The nanobody covered a surface made mostly of β-strands and their connecting loops on a polyketide cyclase/dehydrase from Paenibacillaceae. Exposed leucines and a methionine lay there among acidic and other polar side chains.

Target sequence: MSTIRKEILIEAPPEQVWDAVSDIGAVHYRLVPGYTENTLVDGYERTLLLPNGGMTREYIVSIDDEERRMAYAVVEGRMPFLHHHASFQVFPHGDNGAKLIWITDFLPTHLAPEIEARIKRGAEVMKETIEAEAKGGVR

Starting nanobody: QVQLQESGGGLVQPGGSLRLSCAASGDVFSIKFMGWYRQSPGKQRELVATITSKGKTYHVYSVKGRFTISRENAKNAWYLQMNSLKPEDTGVYYCHAQLRGYRNSWGQGTQVTVSS

Backbone model:
């Protein structure tokens, strides 16, 4: 079994970080611009449209505004997962900052190096994107 | 307000082909994505393919190389050419439009059955 936990320190208020994470239809411009081109939403299902003409299909498992936690699962895409489940959770950090905890559980275990690299890049892009929106009001 | 009407479903043997058609009426200039979803027995509805107003196409990996989405601008119509059909492609196929403002419009669905 494999689990990757990433802590992302974001120089923005926790409520603003949570607003961006919980806006499930806005992944392609509020979280990871350039990594996804668009997002379609139908009920608990979201589909990320990728630059190569493919798509990643996900279930939004839960959105908990009180705990500032969102959980999702990749159910179809390029990666040959047998199982995938992930979560974001937002905590206060320092005076006006936030800590975004990104946990990803998956099988088969041999995917770990590629998943870790993707999480590292995604974390960097999410931090930059969220901080830019908080400073400039870009939405 | 966009109304969608799909057609072209039916019963076909494995390895066969079908072409689904969708015609849109109403506020067609608000359409950002034109597409097809399917609902297999016992499963949730899923996106199969979509095409943008600029003509870029996206397909789910399970149909890549077998299904091709296309559009005909003059008729406000889009199509799903389904080749090399498999029993797992069986389901109700819905044409779909996502409008500006992330609003969705749906057809009533057309049955596709692939069985020997």
């Amino acid at each position: 079994m494999s689990t990757i936990r990433k802590e992302i320190l974001i120089e923005a208020p926790p409520e603003q970080v949570w607003d961006a994470v919980s806006d499930i239809g806005a992944v392609h411009y509020r979280l990871v611009p350039g990594y996804t081109e668009n997002t379609l939403v139908d009920g608990y299902e979201r589909t990320l449209l990728l630059p190569n003409g493919g798509m990643t299909r996900e279930y939004i498992v839960s959105i908990d505004d009180e705990e500032r936690r969102m959980a999702y699962a990749v159910v179809e895409g390029r990666m040959p997962f047998l199982h995938h489940h992930a979560s974001f959770q937002v905590f206060p950090h320092g005076d006006n900052g936030a800590k975004l905890i990104w946990i990803t559980d998956f099988l088969p275990t041999h995917l770990a190096p590629e998943i870790e690299a993707r999480i590292k890049r995604g974390a960097e892009v999410m931090k930059e994107t969220i901080e830019a929106e908080a400073k400039g009001g870009v939405r | 307000q966009v109304q969608l009407q799909e057609s072209g479903g039916g019963l076909v043997q494995p390895g066969g082909s079908l072409r689904l058609s969708c015609a849109a009426s109403g506020d067609v200039f608000s359409i950002k994505f034109m597409g097809w979803y399917r609902q297999s027995p016992g499963k949730q509805r899923e996106l199969v393919a979509t095409i943008t107003s600029k003509g870029k196409t996206y397909h789910v990996y399970s149909v890549k190389g077998r299904f091709t989405i296309s559009r005909e601008n003059a008729k406000n119509a889009w199509y799903l050419q389904m080749n090399s059909l498999k029993p797992e492609d069986t389901g109700v196929y819905y044409c779909h439009a996502q409008l500006r403002g992330y609003r969705n419009s749906w057809g009533q669905g057309t049955q596709v059955t692939v069985s020997s």

All structures and effects described here came from computation, not experiment. Residues were numbered sequentially along each chain, not by an antibody convention. At the outset, the binder's CDR1, CDR2, CDR3 and framework all met the target, several of them around its Leu40 and Leu49.

The first variant combined Lys32Glu in CDR1 with Gln98Arg in CDR3. Lys32 had no stable contact, while Gln98 lay against target Leu40. Predicted binding, given this pair, rose, and the variant became the running best. Glu32 stayed out of contact, but Arg98 kept Leu40 and hydrogen-bonded to target Asn38 and the Thr39 backbone. Elsewhere, binder Tyr37 and Tyr102 gained packing on target Asp42 and Tyr29, respectively, while binder His59 and Tyr61 lost their contacts with target Gly53 and Gly54. Arginine's reach and multiple donors plausibly suited the strand, although the two substitutions were not separated.

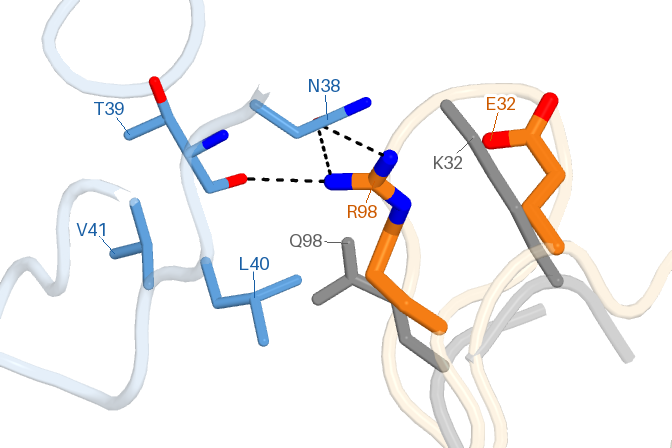
Gln98Arg and Lys32Glu with target Asn38, Thr39, Leu40 and Val41; old side chains are gray, new ones orange and target residues blue. In every panel, a dashed line is a polar contact in that particular model; a bond that most other predictions lack is treated as absent in the text.

Phe33Met in CDR1 was paired with Asn104Lys in CDR3. Phe33 rested on target Asn38, Leu40 and Leu49, and Asn104 hydrogen-bonded to the target's Val41 backbone. With both introduced, the modelled affinity fell sharply. No reliable complex emerged. Losing either the flat ring or the short amide could have been responsible.

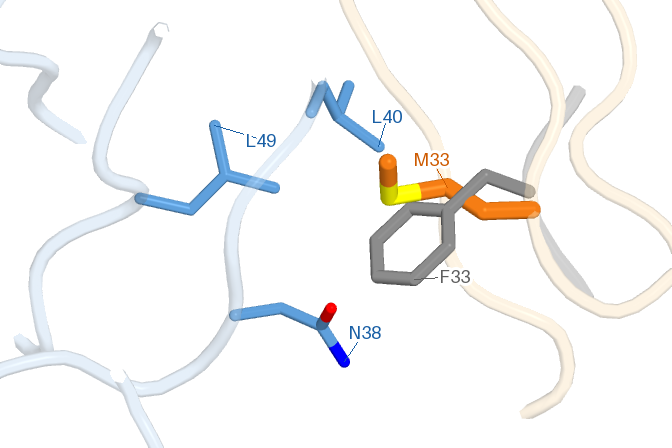
Phe33Met with target Asn38, Leu40 and Leu49.

Asn104Ser alone altered that same partner of the Val41 backbone. For this variant, predicted binding was far down against the running best. Its placement on the target was uncertain. Serine may have been too short to make the bond, and lysine earlier too long and flexible.

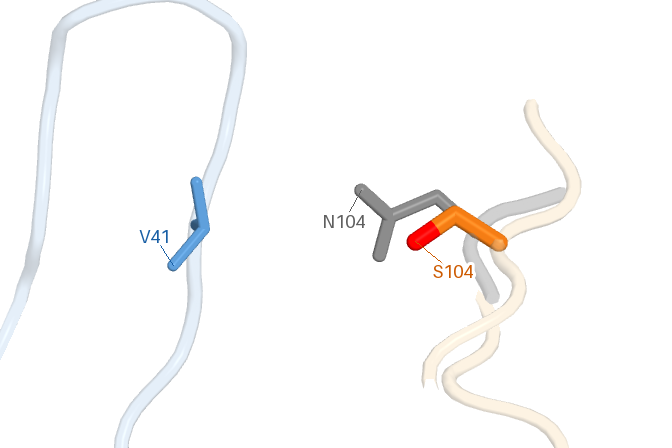
Asn104Ser with target Val41.

Thr50Phe and His59Leu came together in CDR2. Thr50 sat against target Leu40 and Leu49, whereas His59 only grazed Gly53 and Met55. Computed binding, given these substitutions, dropped steeply. The model gave no dependable arrangement. A phenyl ring might have crowded the two leucines, but the effect could not be assigned to either change.

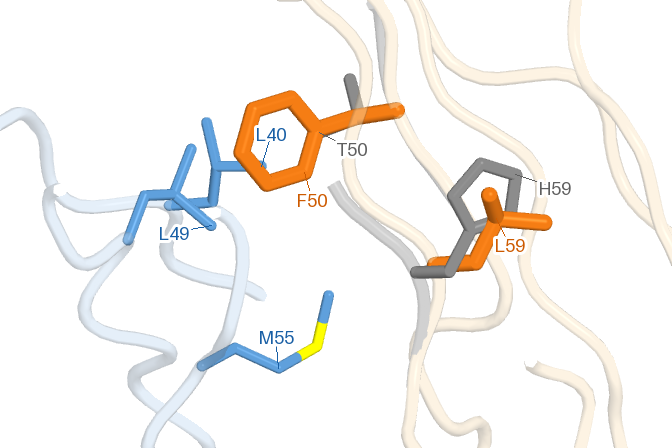
Thr50Phe and His59Leu with target Leu40, Leu49 and Met55.

Tyr102Leu replaced a CDR3 ring that hydrogen-bonded to target His28 and leaned on both His28 and Tyr29. With leucine introduced, the expected affinity fell a long way. No convincing binding mode remained. Leucine offered neither a hydroxyl nor an aromatic face, either of which might have mattered beside these target rings.

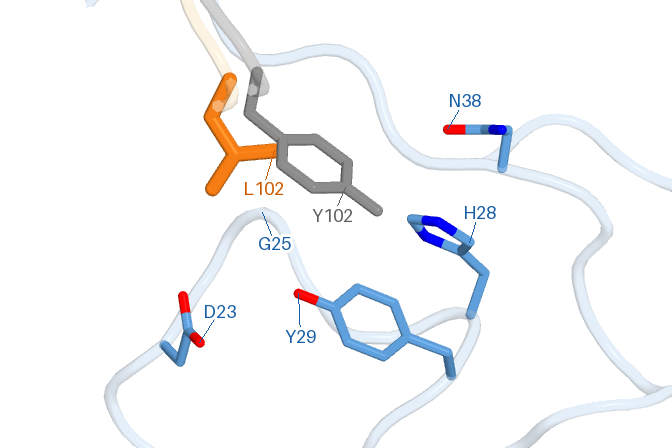
Tyr102Leu with target Gly25, His28 and Tyr29.

Thr50Leu was combined with the reversion Arg98Gln, changing both the threonine on target Leu40 and Leu49 and the arginine bonded to Asn38 and Thr39. For the pair, modelled binding was well below the running best. Leu50 touched only Leu49, while Gln98 kept Leu40 and bonded to the Val41 backbone instead. Binder His96 and Tyr102 picked up contacts, but the framework lost the Arg45 salt bridge and Tyr37 packing with target Asp42, as well as Gln44 packing on target Tyr44. This suggested that the binder had shifted unfavorably.

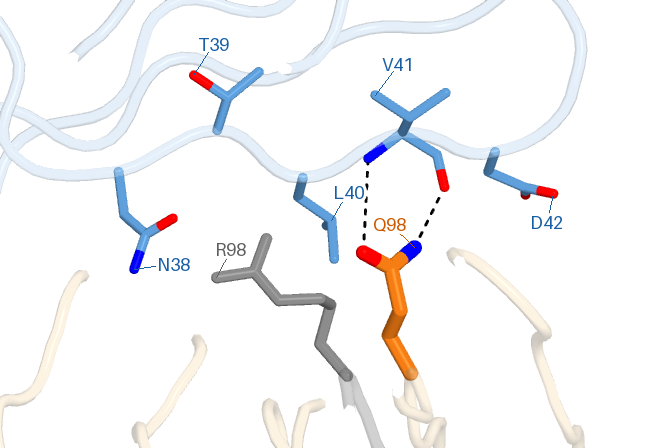
Arg98Gln with target Asn38, Thr39, Leu40, Val41 and Asp42.

Another variant joined Tyr58Ile in CDR2 with Arg98Ser. Tyr58 hydrogen-bonded to target Glu37 and lay over Leu49 and Gly53, while Arg98 spanned Asn38 to Leu40. Predicted binding, given both changes, dropped heavily. The binder could not be placed with confidence. Two long hydrogen-bond donors had been shortened at once, so their contributions were unresolved.

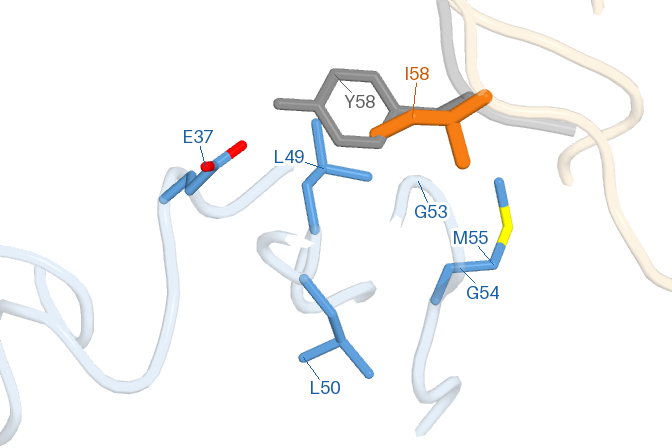
Tyr58Ile with target Glu37, Leu49 and Gly53.

Thr57Ile changed a CDR2 residue that merely brushed target Gly53. With isoleucine introduced, the computed affinity rose, making this the running best. Ile57 was equally peripheral, but binder His59 regained its backbone-to-backbone hydrogen bond with Gly53, and Thr50 lost its packing on both target leucines. Isoleucine may have settled the local strand conformation, since its own contacts did not explain the gain.

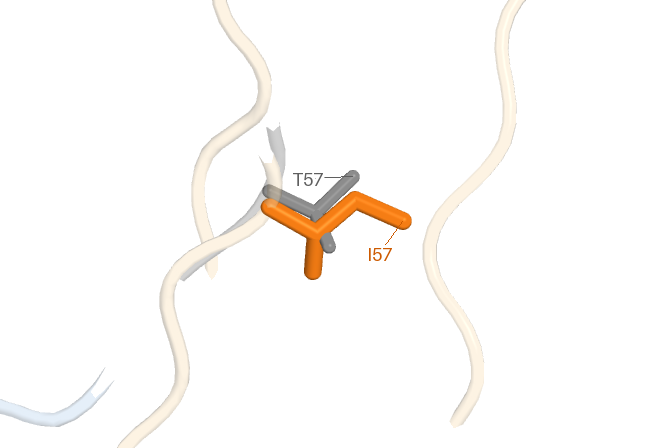
Thr57Ile, with no target residue near enough to be drawn.

Tyr102Lys was made on this new background, where the tyrosine only skimmed target Gly25, His28 and Tyr29. For this substitution, expected binding was far down against the running best. Lys102 retained just a faint contact with Tyr29. Such slight contacts did not account for the loss, though the result echoed leucine's and hinted that the ring helped shape CDR3.

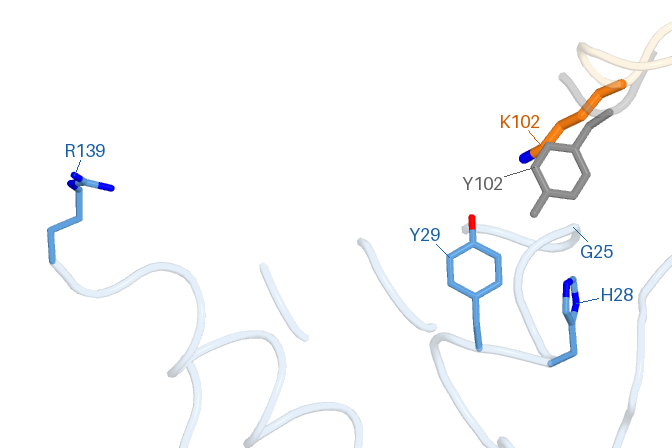
Tyr102Lys with target Gly25, His28, Tyr29 and Arg139.

Tyr58Trp enlarged the ring that covered target Leu49 and Gly53 and bonded to Glu37. Modelled binding, given tryptophan, dropped greatly. No trustworthy complex was obtained. The indole could donate a hydrogen bond, but probably not from the place that tyrosine's hydroxyl reached.

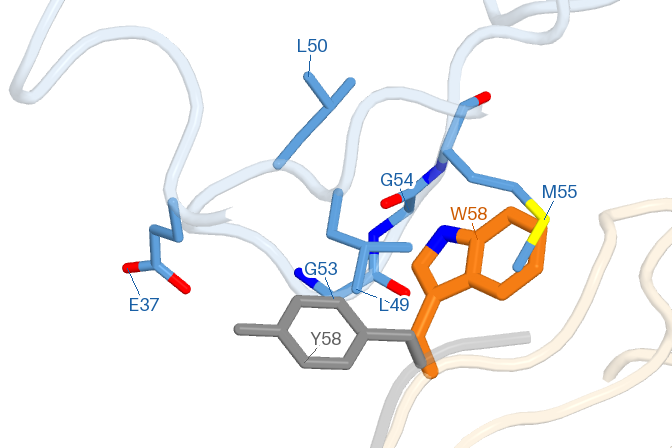
Tyr58Trp with target Glu37, Leu49 and Gly53.

His59Tyr changed the residue whose backbone paired with that of target Gly53. With tyrosine introduced, the predicted affinity rose, and the substitution was carried into the running best. The backbone bond persisted, and binder Thr50 again met target Leu49. The new ring made no distinct contact, so it may have helped by seating CDR2.

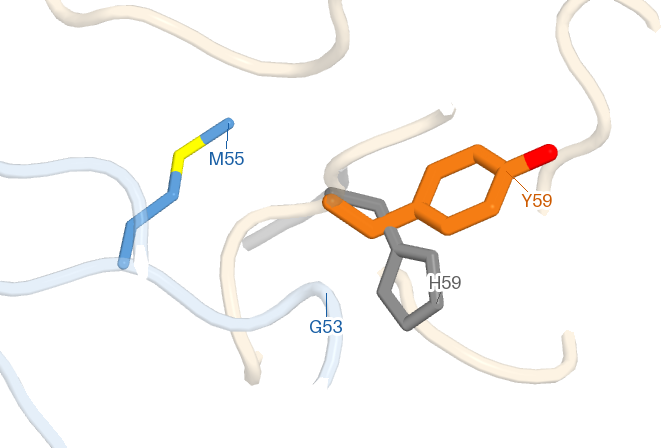
His59Tyr with target Gly53 and Met55.

Thr50Leu was then made alone, at a point when the threonine packed only against target Leu49. For this variant, computed binding was far below the running best. The model did not settle on a placement. As with the earlier phenylalanine and leucine variants, extra bulk or the loss of a β-branched, polar side chain seemed poorly tolerated. Position 50 could therefore have explained both of those paired losses.

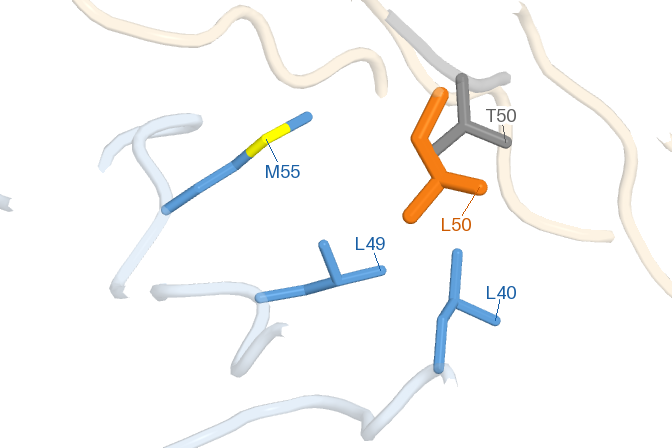
Thr50Leu with target Leu40, Leu49 and Met55.

Tyr59Phe removed the hydroxyl from the residue backbone-bonded to target Gly53. Expected binding, given phenylalanine, stayed about level, and Tyr59 was retained. The backbone bond survived, although Thr50 no longer packed on target Leu49. The hydroxyl thus appeared dispensable, consistent with a contact made through the main chain.

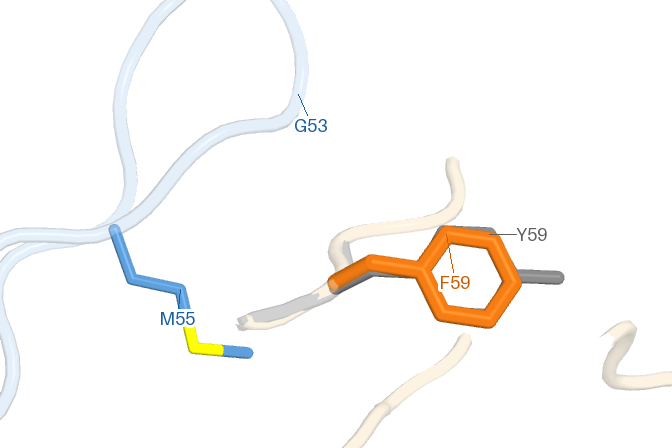
Tyr59Phe with target Gly53 and Met55.

Tyr58Phe made the same change one position earlier, where the tyrosine bonded to target Glu37 and covered Leu49 and Gly53. With phenylalanine introduced, the modelled affinity fell sharply. No well-defined complex was predicted. Since only the hydroxyl had gone, its bond to Glu37 was probably important, which also fitted the isoleucine and tryptophan results.

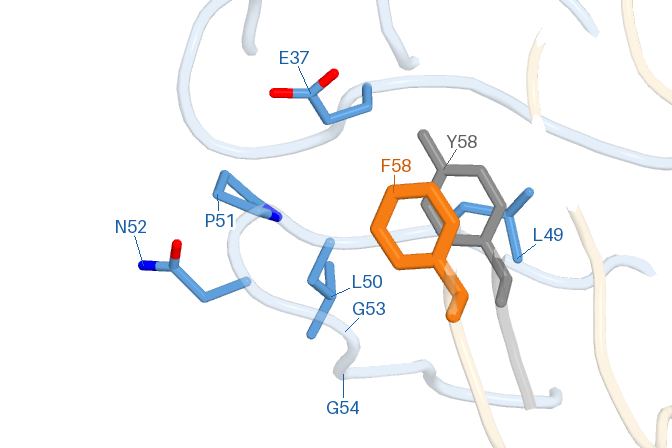
Tyr58Phe with target Glu37, Leu49 and Gly53.

Phe33Leu was paired with Tyr102Leu. Phe33 spanned target Asn38, Leu40 and Leu49, while Tyr102 lightly touched Tyr29. For these two leucines, predicted binding was far down against the running best. Leu33 reached only Leu40, and Leu102 had no lasting contact. The smaller footprint at position 33 may have contributed, but Tyr102Leu had already been damaging alone on an earlier background.

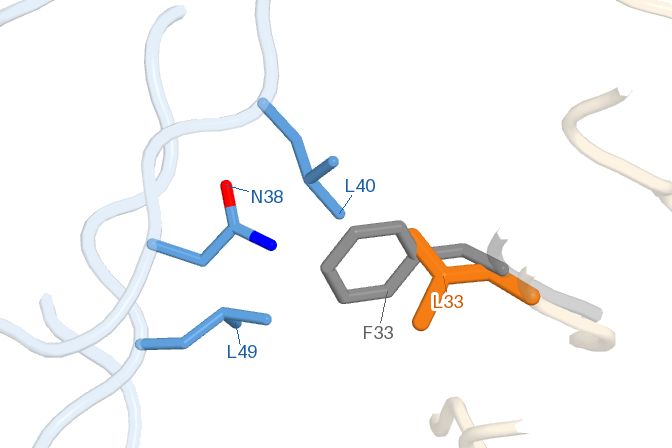
Phe33Leu with target Asn38, Leu40 and Leu49.

The overall best design carried Lys32Glu, Thr57Ile, His59Tyr and Gln98Arg. It was predicted to bind far better than the starting nanobody, with a confidently modelled interface.

Final nanobody: QVQLQESGGGLVQPGGSLRLSCAASGDVFSIEFMGWYRQSPGKQRELVATITSKGKIYYVYSVKGRFTISRENAKNAWYLQMNSLKPEDTGVYYCHARLRGYRNSWGQGTQVTVSS

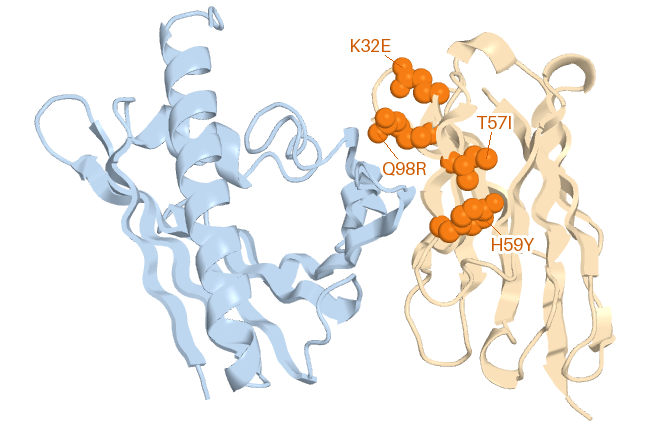
The whole final complex, with the target pale blue, the binder pale orange and side chains that differ from the start as orange spheres.

The predictions favored a binder that covered target Leu40 and Leu49 while hydrogen-bonding to the groups around them. On the binder, that meant Phe33 over both leucines, a small threonine at 50, and Tyr58 with its hydroxyl available to target Glu37. CDR3 did best with Arg98 reaching target Asn38 and Thr39, Asn104 meeting the Val41 backbone, and tyrosine at 102. The support for Phe33 and Arg98 came only from paired substitutions. Isoleucine was preferred at 57, and either tyrosine or phenylalanine at 59, whose backbone paired with target Gly53.

Salt bridges from binder Arg45, Glu46 and Lys56 to target Asp42, Arg57 and Glu37, respectively, completed the modelled interface along with packing by binder Leu47 and Trp106, though none of these was varied. The predictions argued against enlarging position 50, replacing Tyr58 even with another aromatic, shortening Asn104, or putting leucine or lysine at 102.